The target is a nucleotidyltransferase from Thermoplasmata archaeon HGW-Thermoplasmata-1.

Target sequence: MDTHALIKIKEFKKELEDANVDPDRVVFFGSRTTDNYRDDSDIDLLVVSKKFRGVNVLKRGVMLYKHWNLDYPVDFICLTPEEFNERKNRFSIVSEALVAGVVV

Starting antibody Fv, with heavy (H:) and light (L:) chains each numbered sequentially: VH: EVQLQESGPSLVKPSQTLSLTCSVTGVSIQSNRWNWIRKFPGNKFEYMGYIEDEESTDYNPSLKSRISFTRDTSKNQFYLKLNSVTTEDTATYYCAIIRRFIWGAGTTVTVSS VL: DVVMTQSPVSLPVSLGDQASISCRSSQSLLNIRGILEFHWFLQKPGQSPKLLIYKLLVRVSGVPDRFSGSGSGTDFTFKISRVEAEDLGVYFCFQDLNGLATFGGGTKLEIK

A model of the two together, with the target as the first chain:
């Protein structure tokens, strides 16, 4: 587990809350939640918010990146609550994140 | 705090082997994908390939027959060898962590008789 | 191998003008998470490359908001809304999907 990344993610979640991004859920997943990761591995985050409704999938991440320190590479998967609920019950990146990830 | 520094000859004769060293500070060599990139006169970049360890390397197909990468974990260094150089290998050579966009300052190598 | 085709090769502008640079990839740059692994950087003479736009849309910290990226699929555009003297140099697109990076041929931004 990359505990330094987890600290940064907790700070990030608070900044999203303060900026009214209204994150229903933030899940830290991928290689940095294991013992086997590279220093240049992406931090993988699943962010669920009703604020993504009506927003183009590629532009959802822009709402988040301005709150992120780009010293660490990151991939955001940004879902509405409806999209999250639909995907959590199937073989998907979402179900994998829920099984192996850390809710922040 | 992470720094990369290239070193090696500035002049190499045609048909010889070019050998370059990248010295790394601020992070362990063992935990990264390490890249070599070169820039030709005329502002053209060419990605040369990467090393993670001796068994996890990948080379640009155009260079594969004459290039090799190695590393030395005790010195926190990684290396490029390019065999049978010609004047077309004249370039500025960079070592880098591409995913974090951290580059060395570059070292200019001229291939000339 | 992914070919990145960048145009124009040279872009003369007056200060205060908008500048627009095009880049096209030979194949999709979407990773398995639906994120485009497509980026823009600047190199000035005697300096190391400086990342400007990350993952299509994200300005790197310290990069002015007059710089922006856009695009979809395989067609990408970089814009400077009002060119300043400090913006001169050679702009490059690149991709790093699936291990081996490839670069556009560069666009030299210069004053008329």
């Amino acid at each position: 587990m990359d505990t330094h990344a987890l600290i940064k993610i907790k700070e990030f979640k608070k900044e999203l809350e303060d900026a009214n991004v209204d994150p229903d859920r933030v899940v830290f997943f991928g290689s940095r939640t294991t013992d086997n990761y590279r220093d240049d591995s992406d931090i993988d985050l699943l962010v669920v918010s009703k604020k993504f409704r009506g927003v183009n999938v590629l532009k959802r991440g822009v709402m988040l990146y301005k709150h992120w320190n780009l010293d660490y590479p990151v991939d955001f998967i940004c879902l509405t609550p409806e999209e999250f609920n639909e995907r959590k019950n199937r073989f998907s990146i979402v179900s994998e994140a829920l099984v192996a990830g850390v809710v922040v | 705090e992470v720094q990369l520094q290239e070193s090696g000859p500035s002049l190499v004769k045609p048909s010889q082997t070019l050998s370059l060293t990248c010295s790394v500070t601020g992070v362990s060599i063992q935990s990264n994908r390490w890249n070599w990139i070169r820039k030709f006169p005329g502002n053209k970049f060419e990605y040369m390939g990467y090393i993670e360890d001796e068994e996890s390397t990948d080379y640009n197909p155009s260079l594969k027959s004459r290039i090799s990468f190695t590393r030395d974990t005790s010195k926190n260094q990684f290396y490029l060898k390019l065999n049978s150089v010609t004047t077309e290998d004249t370039a500025t050579y960079y070592c880098a962590i591409i995913r974090r966009f951290i580059w060395g300052a570059g070292t200019t190598v001229t291939v000339s008789s | 191998d992914v070919v990145m085709t960048q145009s124009p090769v040279s872009l003369p502008v007056s200060l205060g003008d908008q500048a627009s640079i095009s880049c096209r990839s030979s194949q999709s740059l979407l990773n398995i998470r639906g994120i485009l692994e497509f980026h823009w950087f600047l190199q000035k003479p005697g300096q190391s490359p400086k990342l400007l736009i990350y993952k299509l849309l994200v300005r790197v910290s310290g990069v002015p908001d007059r710089f922006s990226g856009s695009g979809s699929g395989t067609d990408f555009t970089f814009k400077i809304s009002r060119v300043e003297a400090e913006d001169l140099g050679v702009y490059f697109c690149f991709q790093d999907l699936n291990g081996l990076a490839t670069f556009g041929g560069g666009t030299k931004l210069e004053i008329k």

Every structure and effect described here is computed, and none comes from a binding measurement.

Q: In step 1, if the binder carried H:Arg100Val/L:Arg59Tyr, would its predicted binding to the target get stronger?

A: No, it would weaken instead. The pair removes positive charge from CDR-H3 and CDR-L2. Neither the start nor the variant settles into a reliable pose, so no contact explains the drop. The start remains the best design so far.

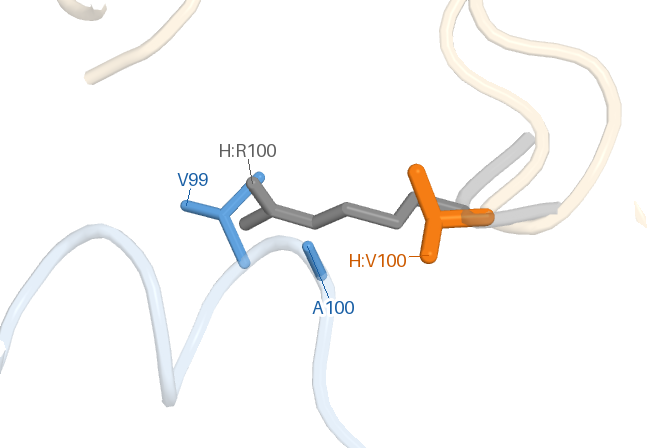
H:Arg100Val near target Val99 and Ala100, with the old binder laid onto the new pose, the old side chain gray, the new one orange and target residues blue. Throughout, dashed lines are the polar contacts of just the one model drawn; only those that persist from model to model count as bonds in the text.

Q: In step 2, is predicted binding better after H:Arg100Val alone, or not?

A: It's worse. Trading this long, charged CDR-H3 side chain for a short, branched one is unfavorable even by itself. The pose is still uncertain, so the reason is unclear, and the arginine stays.

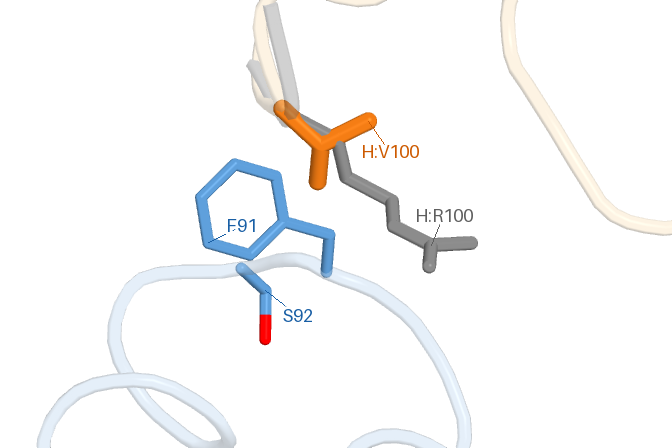
H:Arg100Val near target Phe91 and Ser92, with the old binder laid onto the new pose.

Q: In step 3, does the H:Asn32Glu/L:Tyr54Met variant retain less predicted affinity than the best design so far?

A: Yes, it retains less. CDR-H1 gains a negative charge and the light framework loses an aromatic ring. Without a dependable pose, neither can be singled out, and both are dropped.

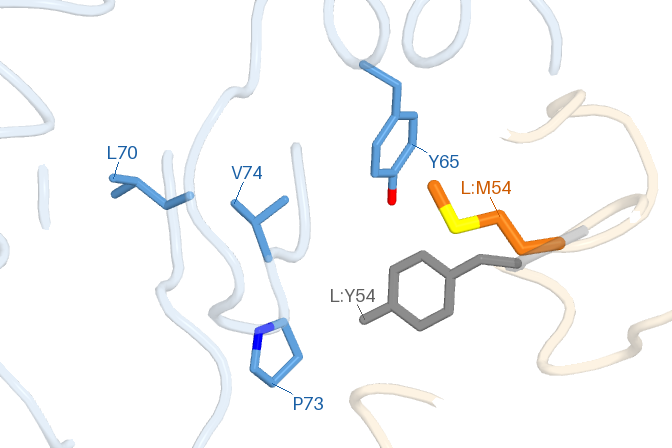
L:Tyr54Met with target Tyr65, Leu70, Pro73 and Val74.

Q: In step 4, I'm deciding whether to order H:Ile97Lys/H:Arg99Gln. Is it expected to bind better or worse than the best design so far?

A: Worse; predicted binding drops. The pair effectively moves a positive charge along CDR-H3 and gives up a hydrophobic side chain. The binder's placement remains too uncertain to interpret, and neither substitution is kept.

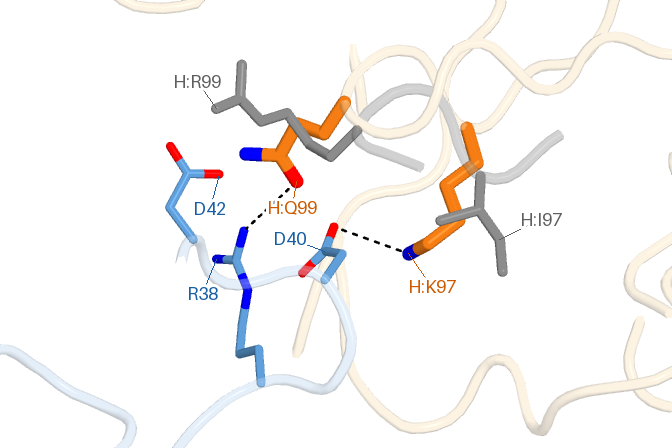
H:Ile97Lys/H:Arg99Gln with target Arg38, Asp40 and Asp42.

Q: In step 5, tighter or looser predicted binding after H:Asn32Leu?

A: Looser. Leucine makes this CDR-H1 position hydrophobic at about the same size, but no convincing pose emerges to explain the loss. The start is retained.

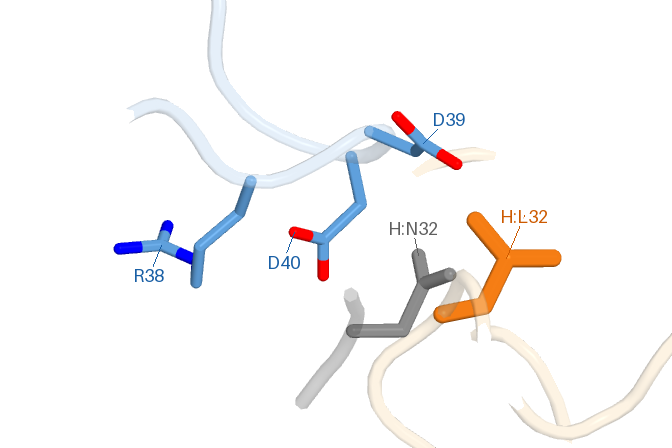
H:Asn32Leu with target Arg38, Asp39 and Asp40.

Q: In step 6, is the binder predicted to bind the target better with L:Ile35Val/L:Lys55Ser?

A: No, worse. Side chains shrink in CDR-L1 and CDR-L2, and the latter loses a positive charge. There are again no trustworthy contacts to compare, and the pair is discarded.

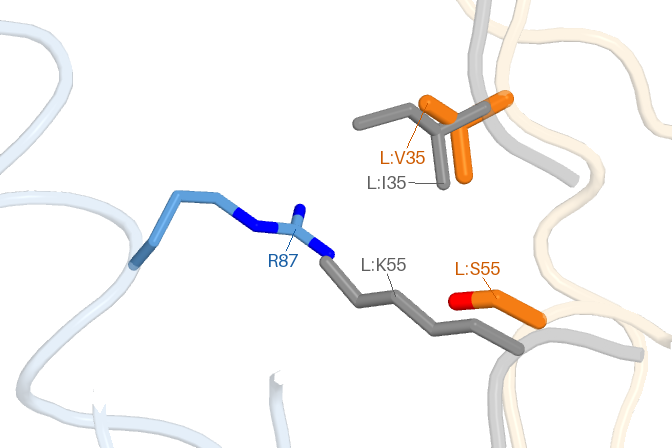
L:Ile35Val/L:Lys55Ser near target Arg87, with the old binder laid onto the new pose.

Q: In step 7, if the binder carried H:Asn32Ile/H:Asp53Asn, would its predicted binding get stronger?

A: Yes, it would, and a credible pose now appears. H:Ile32 in CDR-H1 rests against target Asp39 and Asp40 in an acidic loop, while H:Asn53 in CDR-H2 makes no consistent contact. Since leucine at H:32 fared worse, hydrophobicity alone is an unlikely explanation. Isoleucine's shape may suit the loop, or losing a negative charge may ease the approach. Both substitutions are carried forward.

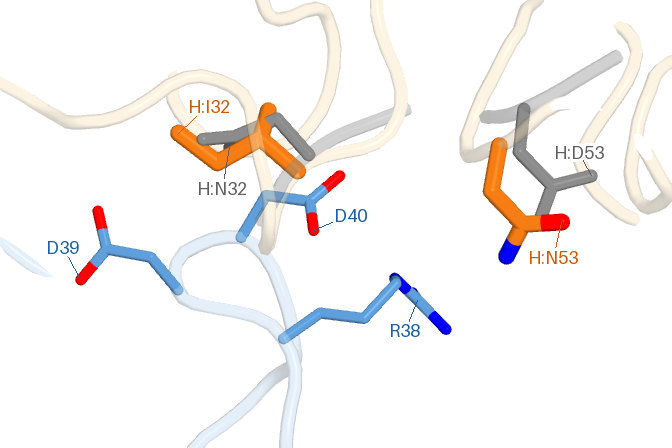
H:Asn32Ile/H:Asp53Asn with target Arg38, Asp39 and Asp40.

Q: In step 8, is predicted binding better after H:Arg99Phe/L:Glu37Leu, or not?

A: It's far worse, and the pose becomes unreliable again. H:Arg99 in CDR-H3 had lain against target Asp40 and formed a salt bridge with Asp42, which phenylalanine cannot do. L:Glu37 in CDR-L1 had sat near the like charges of target Asp42 and Asp75, so removing it might seem helpful. The lost bridge is the likelier cause, though it is not tested separately. Neither substitution stays.

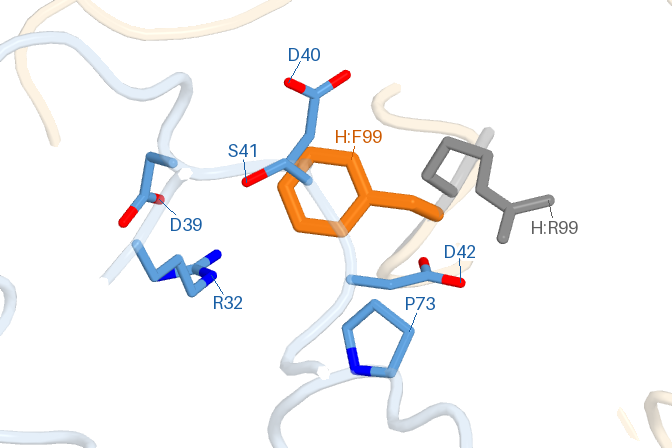
H:Arg99Phe with target Asp39, Asp40, Asp42 and Pro73, the variant laid onto the earlier design's pose.

Q: In step 9, does the H:Arg100Lys/L:Val58Asn variant retain less predicted affinity than the best design so far?

A: No, it holds more. H:Lys100 keeps the arginine's charge and its contact with target Asp40, and also reaches Pro73. In CDR-L2, L:Asn58 lies against target Tyr65 as valine did. Elsewhere, H:Glu52 gains a salt bridge to target Arg38, L:Asn31 a hydrogen bond to Asp75, and L:Lys55 contact with Tyr65. This suggests that the whole interface seats better, and the pair is kept.

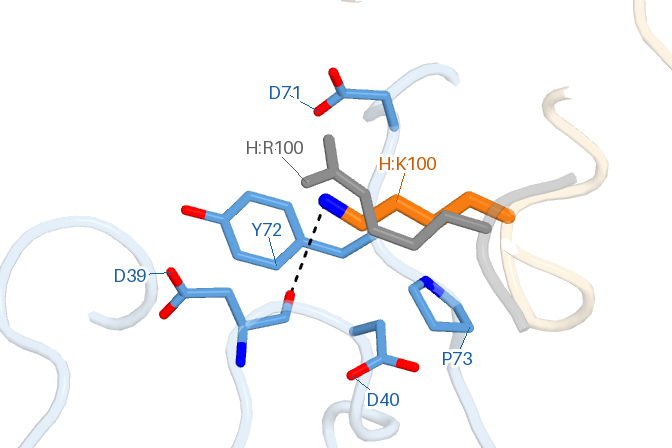
H:Arg100Lys with target Asp39, Asp40, Asp71 and Pro73.

Q: In step 10, I'm considering an order of L:Arg33Lys/L:Gly34Asn. Is it expected to bind better or worse than the best design so far?

A: Better; predicted binding improves. In CDR-L1, L:Arg33 had bridged to target Asp44 and leaned on Asp75 and Ile77. Lysine keeps these contacts, adds a salt bridge to Asp75 and reaches Ile93, so its compact charged tip may fit better between the strand aspartates. L:Asn34 brushes target Val57, Leu58 and Arg87, where glycine only grazed Leu58.

The L:Asn31 hydrogen bond and a bridge from L:Lys55 to target Asp42 disappear, but so does the proximity of L:Glu37 to Asp42. Both substitutions go forward, sharing the credit.

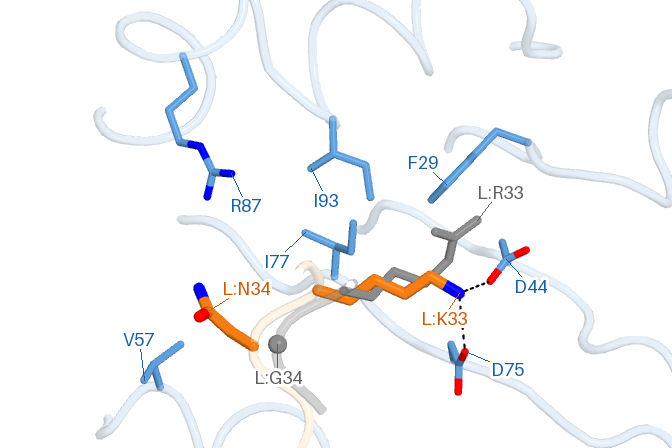
L:Arg33Lys/L:Gly34Asn with target Asp44, Val57, Asp75, Ile77, Arg87 and Ile93.

Q: In step 11, tighter or looser predicted binding after L:Leu30Phe/L:Leu56Ile?

A: Much looser. Both leucines had only grazed target Leu58. L:Ile56 in CDR-L2 now presses against it, while L:Phe30 in CDR-L1 has no lasting contact. Meanwhile L:Lys33 loses its bridges to target Asp44 and Asp75, and L:Glu37 again approaches Asp42. The added hydrophobic contact apparently cannot make up for the disturbed charge pairing, so both leucines stay.

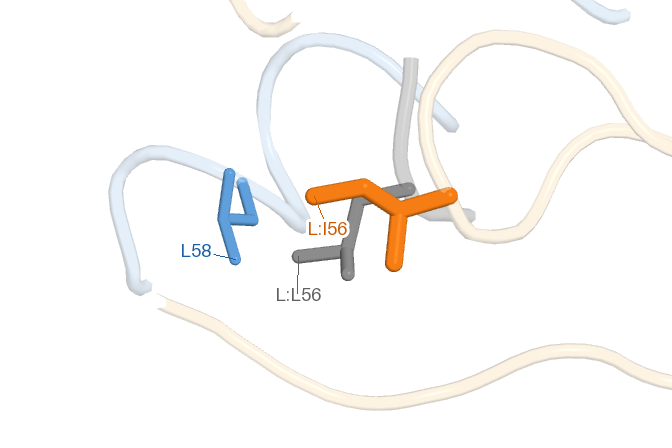
L:Leu56Ile with target Leu58.

Q: In step 12, is the binder predicted to bind the target better with H:Arg99Lys?

A: Yes, better. The arginine in CDR-H3 had been bridging to target Asp42 and Asp75, whereas lysine pairs only with Asp42. The contacts therefore don't explain the gain. Lysine does preserve the positive charge missing from the glutamine and phenylalanine variants, and it is carried forward.

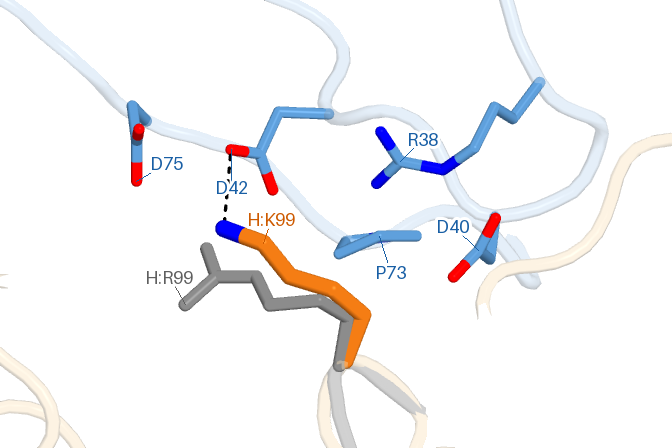
H:Arg99Lys with target Asp40, Asp42 and Asp75.

Q: In step 13, if the binder carried L:Leu56Ile alone, would its predicted binding get stronger?

A: No, it would weaken sharply. Isoleucine again makes fuller contact with target Leu58, but L:Lys33 loses its packing and salt bridge with Asp75, and H:Lys100 leaves Pro73. Branching next to the backbone may shift the binder away from these partners. This substitution is harmful enough by itself to plausibly account for step 11, and leucine stays.

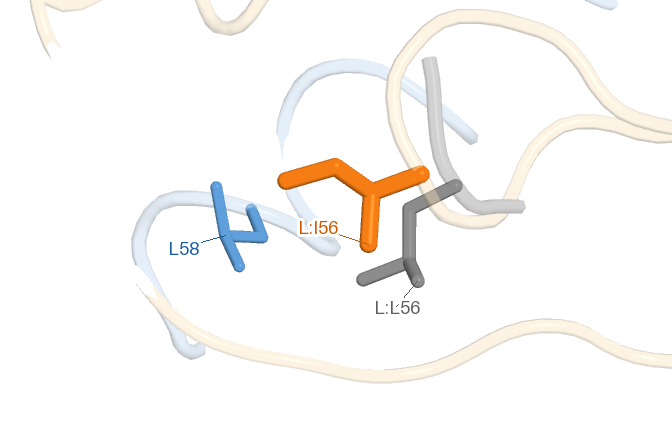
L:Leu56Ile with target Leu58.

Q: In step 14, is predicted binding better after L:Ile35Met/L:Asn58Thr, or not?

A: It's far worse. L:Ile35 in CDR-L1 had rested on target Asp75, but methionine contacts Tyr65 instead. L:Thr58 meets Tyr65 just as asparagine did. L:Lys55 loses its contact with that ring, while H:Lys100 regains target Asp40. The longer methionine may displace L:Lys55, although threonine could also contribute. Both are dropped.

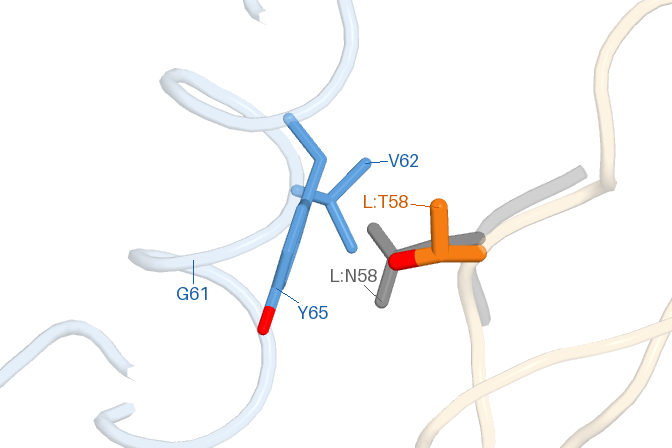
L:Asn58Thr with target Gly61, Val62 and Tyr65.

Q: In step 15, does the H:Glu52Asp variant retain less predicted affinity than the best design so far?

A: No, it retains about the same. The glutamate in CDR-H2 lies against target Arg38 and forms a salt bridge with it, while the shorter aspartate hardly reaches it. That bridge seems to contribute little, as is common for exposed charge pairs. With nothing gained, glutamate stays.

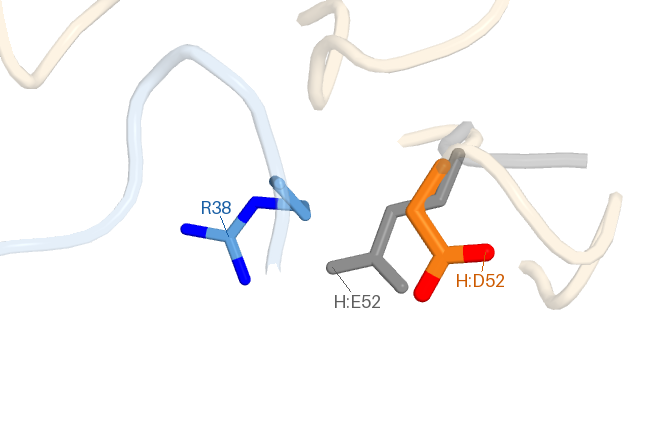
H:Glu52Asp with target Arg38.

Q: In step 16, I'm weighing an order of H:Arg33Ser/L:Tyr54Phe. Is it expected to bind better or worse than the best design so far?

A: Far worse; predicted binding drops steeply. H:Arg33 in CDR-H1 had packed against target Arg38 despite their like charges. Serine keeps the backbone hydrogen bond to target Asp40 but loses that packing, and H:Ile97 also loses contact with Asp40. In the framework, L:Phe54 still meets target Tyr65. The arginine's bulk may support this part of the interface, though the missing tyrosine hydroxyl could matter too. Neither substitution is kept.

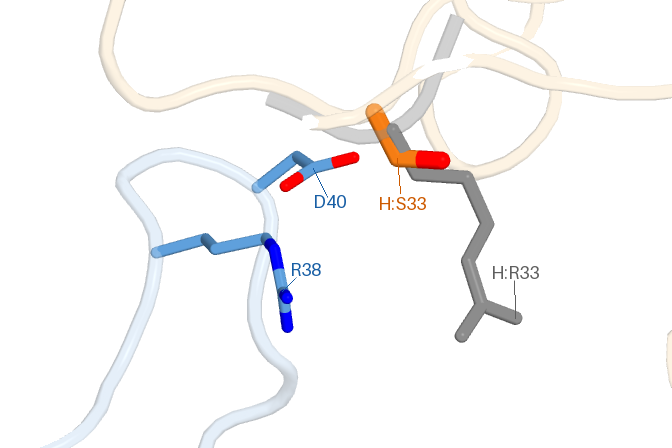
H:Arg33Ser with target Arg38 and Asp40.

Q: In step 17, tighter or looser predicted binding after L:Asn31Asp/L:Glu37Arg?

A: Tighter. In CDR-L1, L:Glu37 had faced the like charge of target Asp75, and arginine turns that repulsion into a salt bridge. L:Lys55 also gains hydrogen bonds to target Tyr65 and the backbone of Val74. L:31 makes no regular contact before or after, so the charge reversal is the likelier source of the gain, though it is not isolated. Both substitutions are kept.

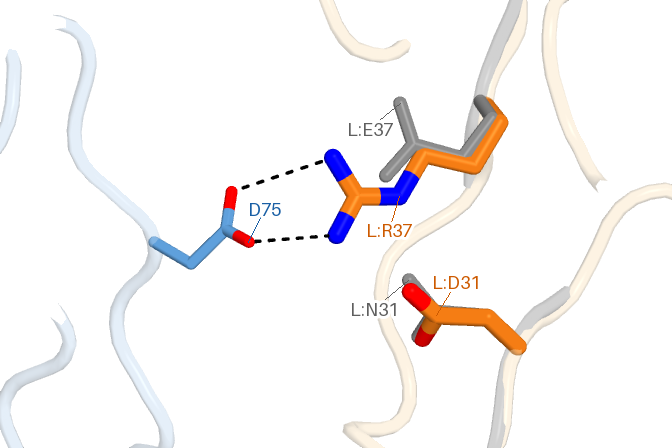
L:Asn31Asp/L:Glu37Arg with target Asp75.

The best design overall combines steps 7, 9, 10, 12 and 17. It is predicted to bind far better than the start, with a confidently modelled interface.

Final sequence: VH: EVQLQESGPSLVKPSQTLSLTCSVTGVSIQSIRWNWIRKFPGNKFEYMGYIENEESTDYNPSLKSRISFTRDTSKNQFYLKLNSVTTEDTATYYCAIIKKFIWGAGTTVTVSS VL: DVVMTQSPVSLPVSLGDQASISCRSSQSLLDIKNILRFHWFLQKPGQSPKLLIYKLLNRVSGVPDRFSGSGSGTDFTFKISRVEAEDLGVYFCFQDLNGLATFGGGTKLEIK

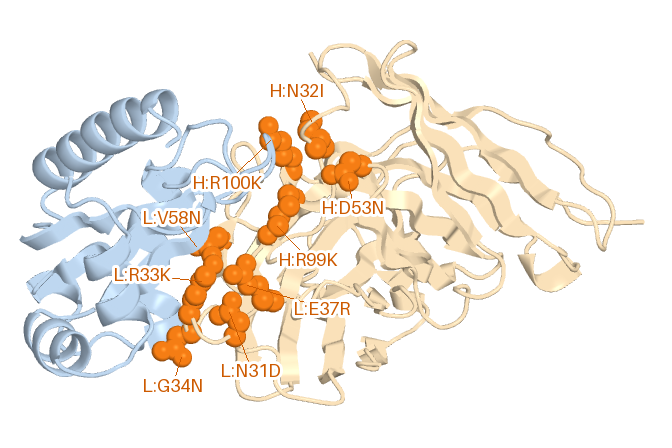
The whole final complex, with the target pale blue, the binder pale orange and side chains that differ from the start as orange spheres.

Above all, the predictions favor positive side chains facing the target's aspartates. H:Lys99 pairs with target Asp42, L:Lys33 with Asp44 and Asp75, and L:Arg37 and L:Lys55 with Asp75. Lysine is preferred to arginine at H:99, and possibly at H:100 and L:33, where it arrived alongside other substitutions.

Close packing surrounds these charges. The target loop from Arg38 to Asp40 is held by H:Ile32, H:Arg33 and H:Ile97, plus a backbone hydrogen bond from H:Ser31. H:Lys100 covers target Pro73, and L:Ile35 rests on Asp75. On the target's helical side, aromatic L:Tyr54 joins L:Lys55 and L:Asn58 around Tyr65, while L:Leu57 meets Lys59 and Val62. Either acidic residue serves at H:52.

The predictions argue against an acid facing target Asp75, an uncharged residue at H:99, valine at H:100 and isoleucine at L:56. Shrinking H:Arg33 or lengthening L:Ile35 also looks risky, though each was tested only in a pair. Extra hydrophobic contact is not favored when it comes at the cost of the salt bridges to target Asp75.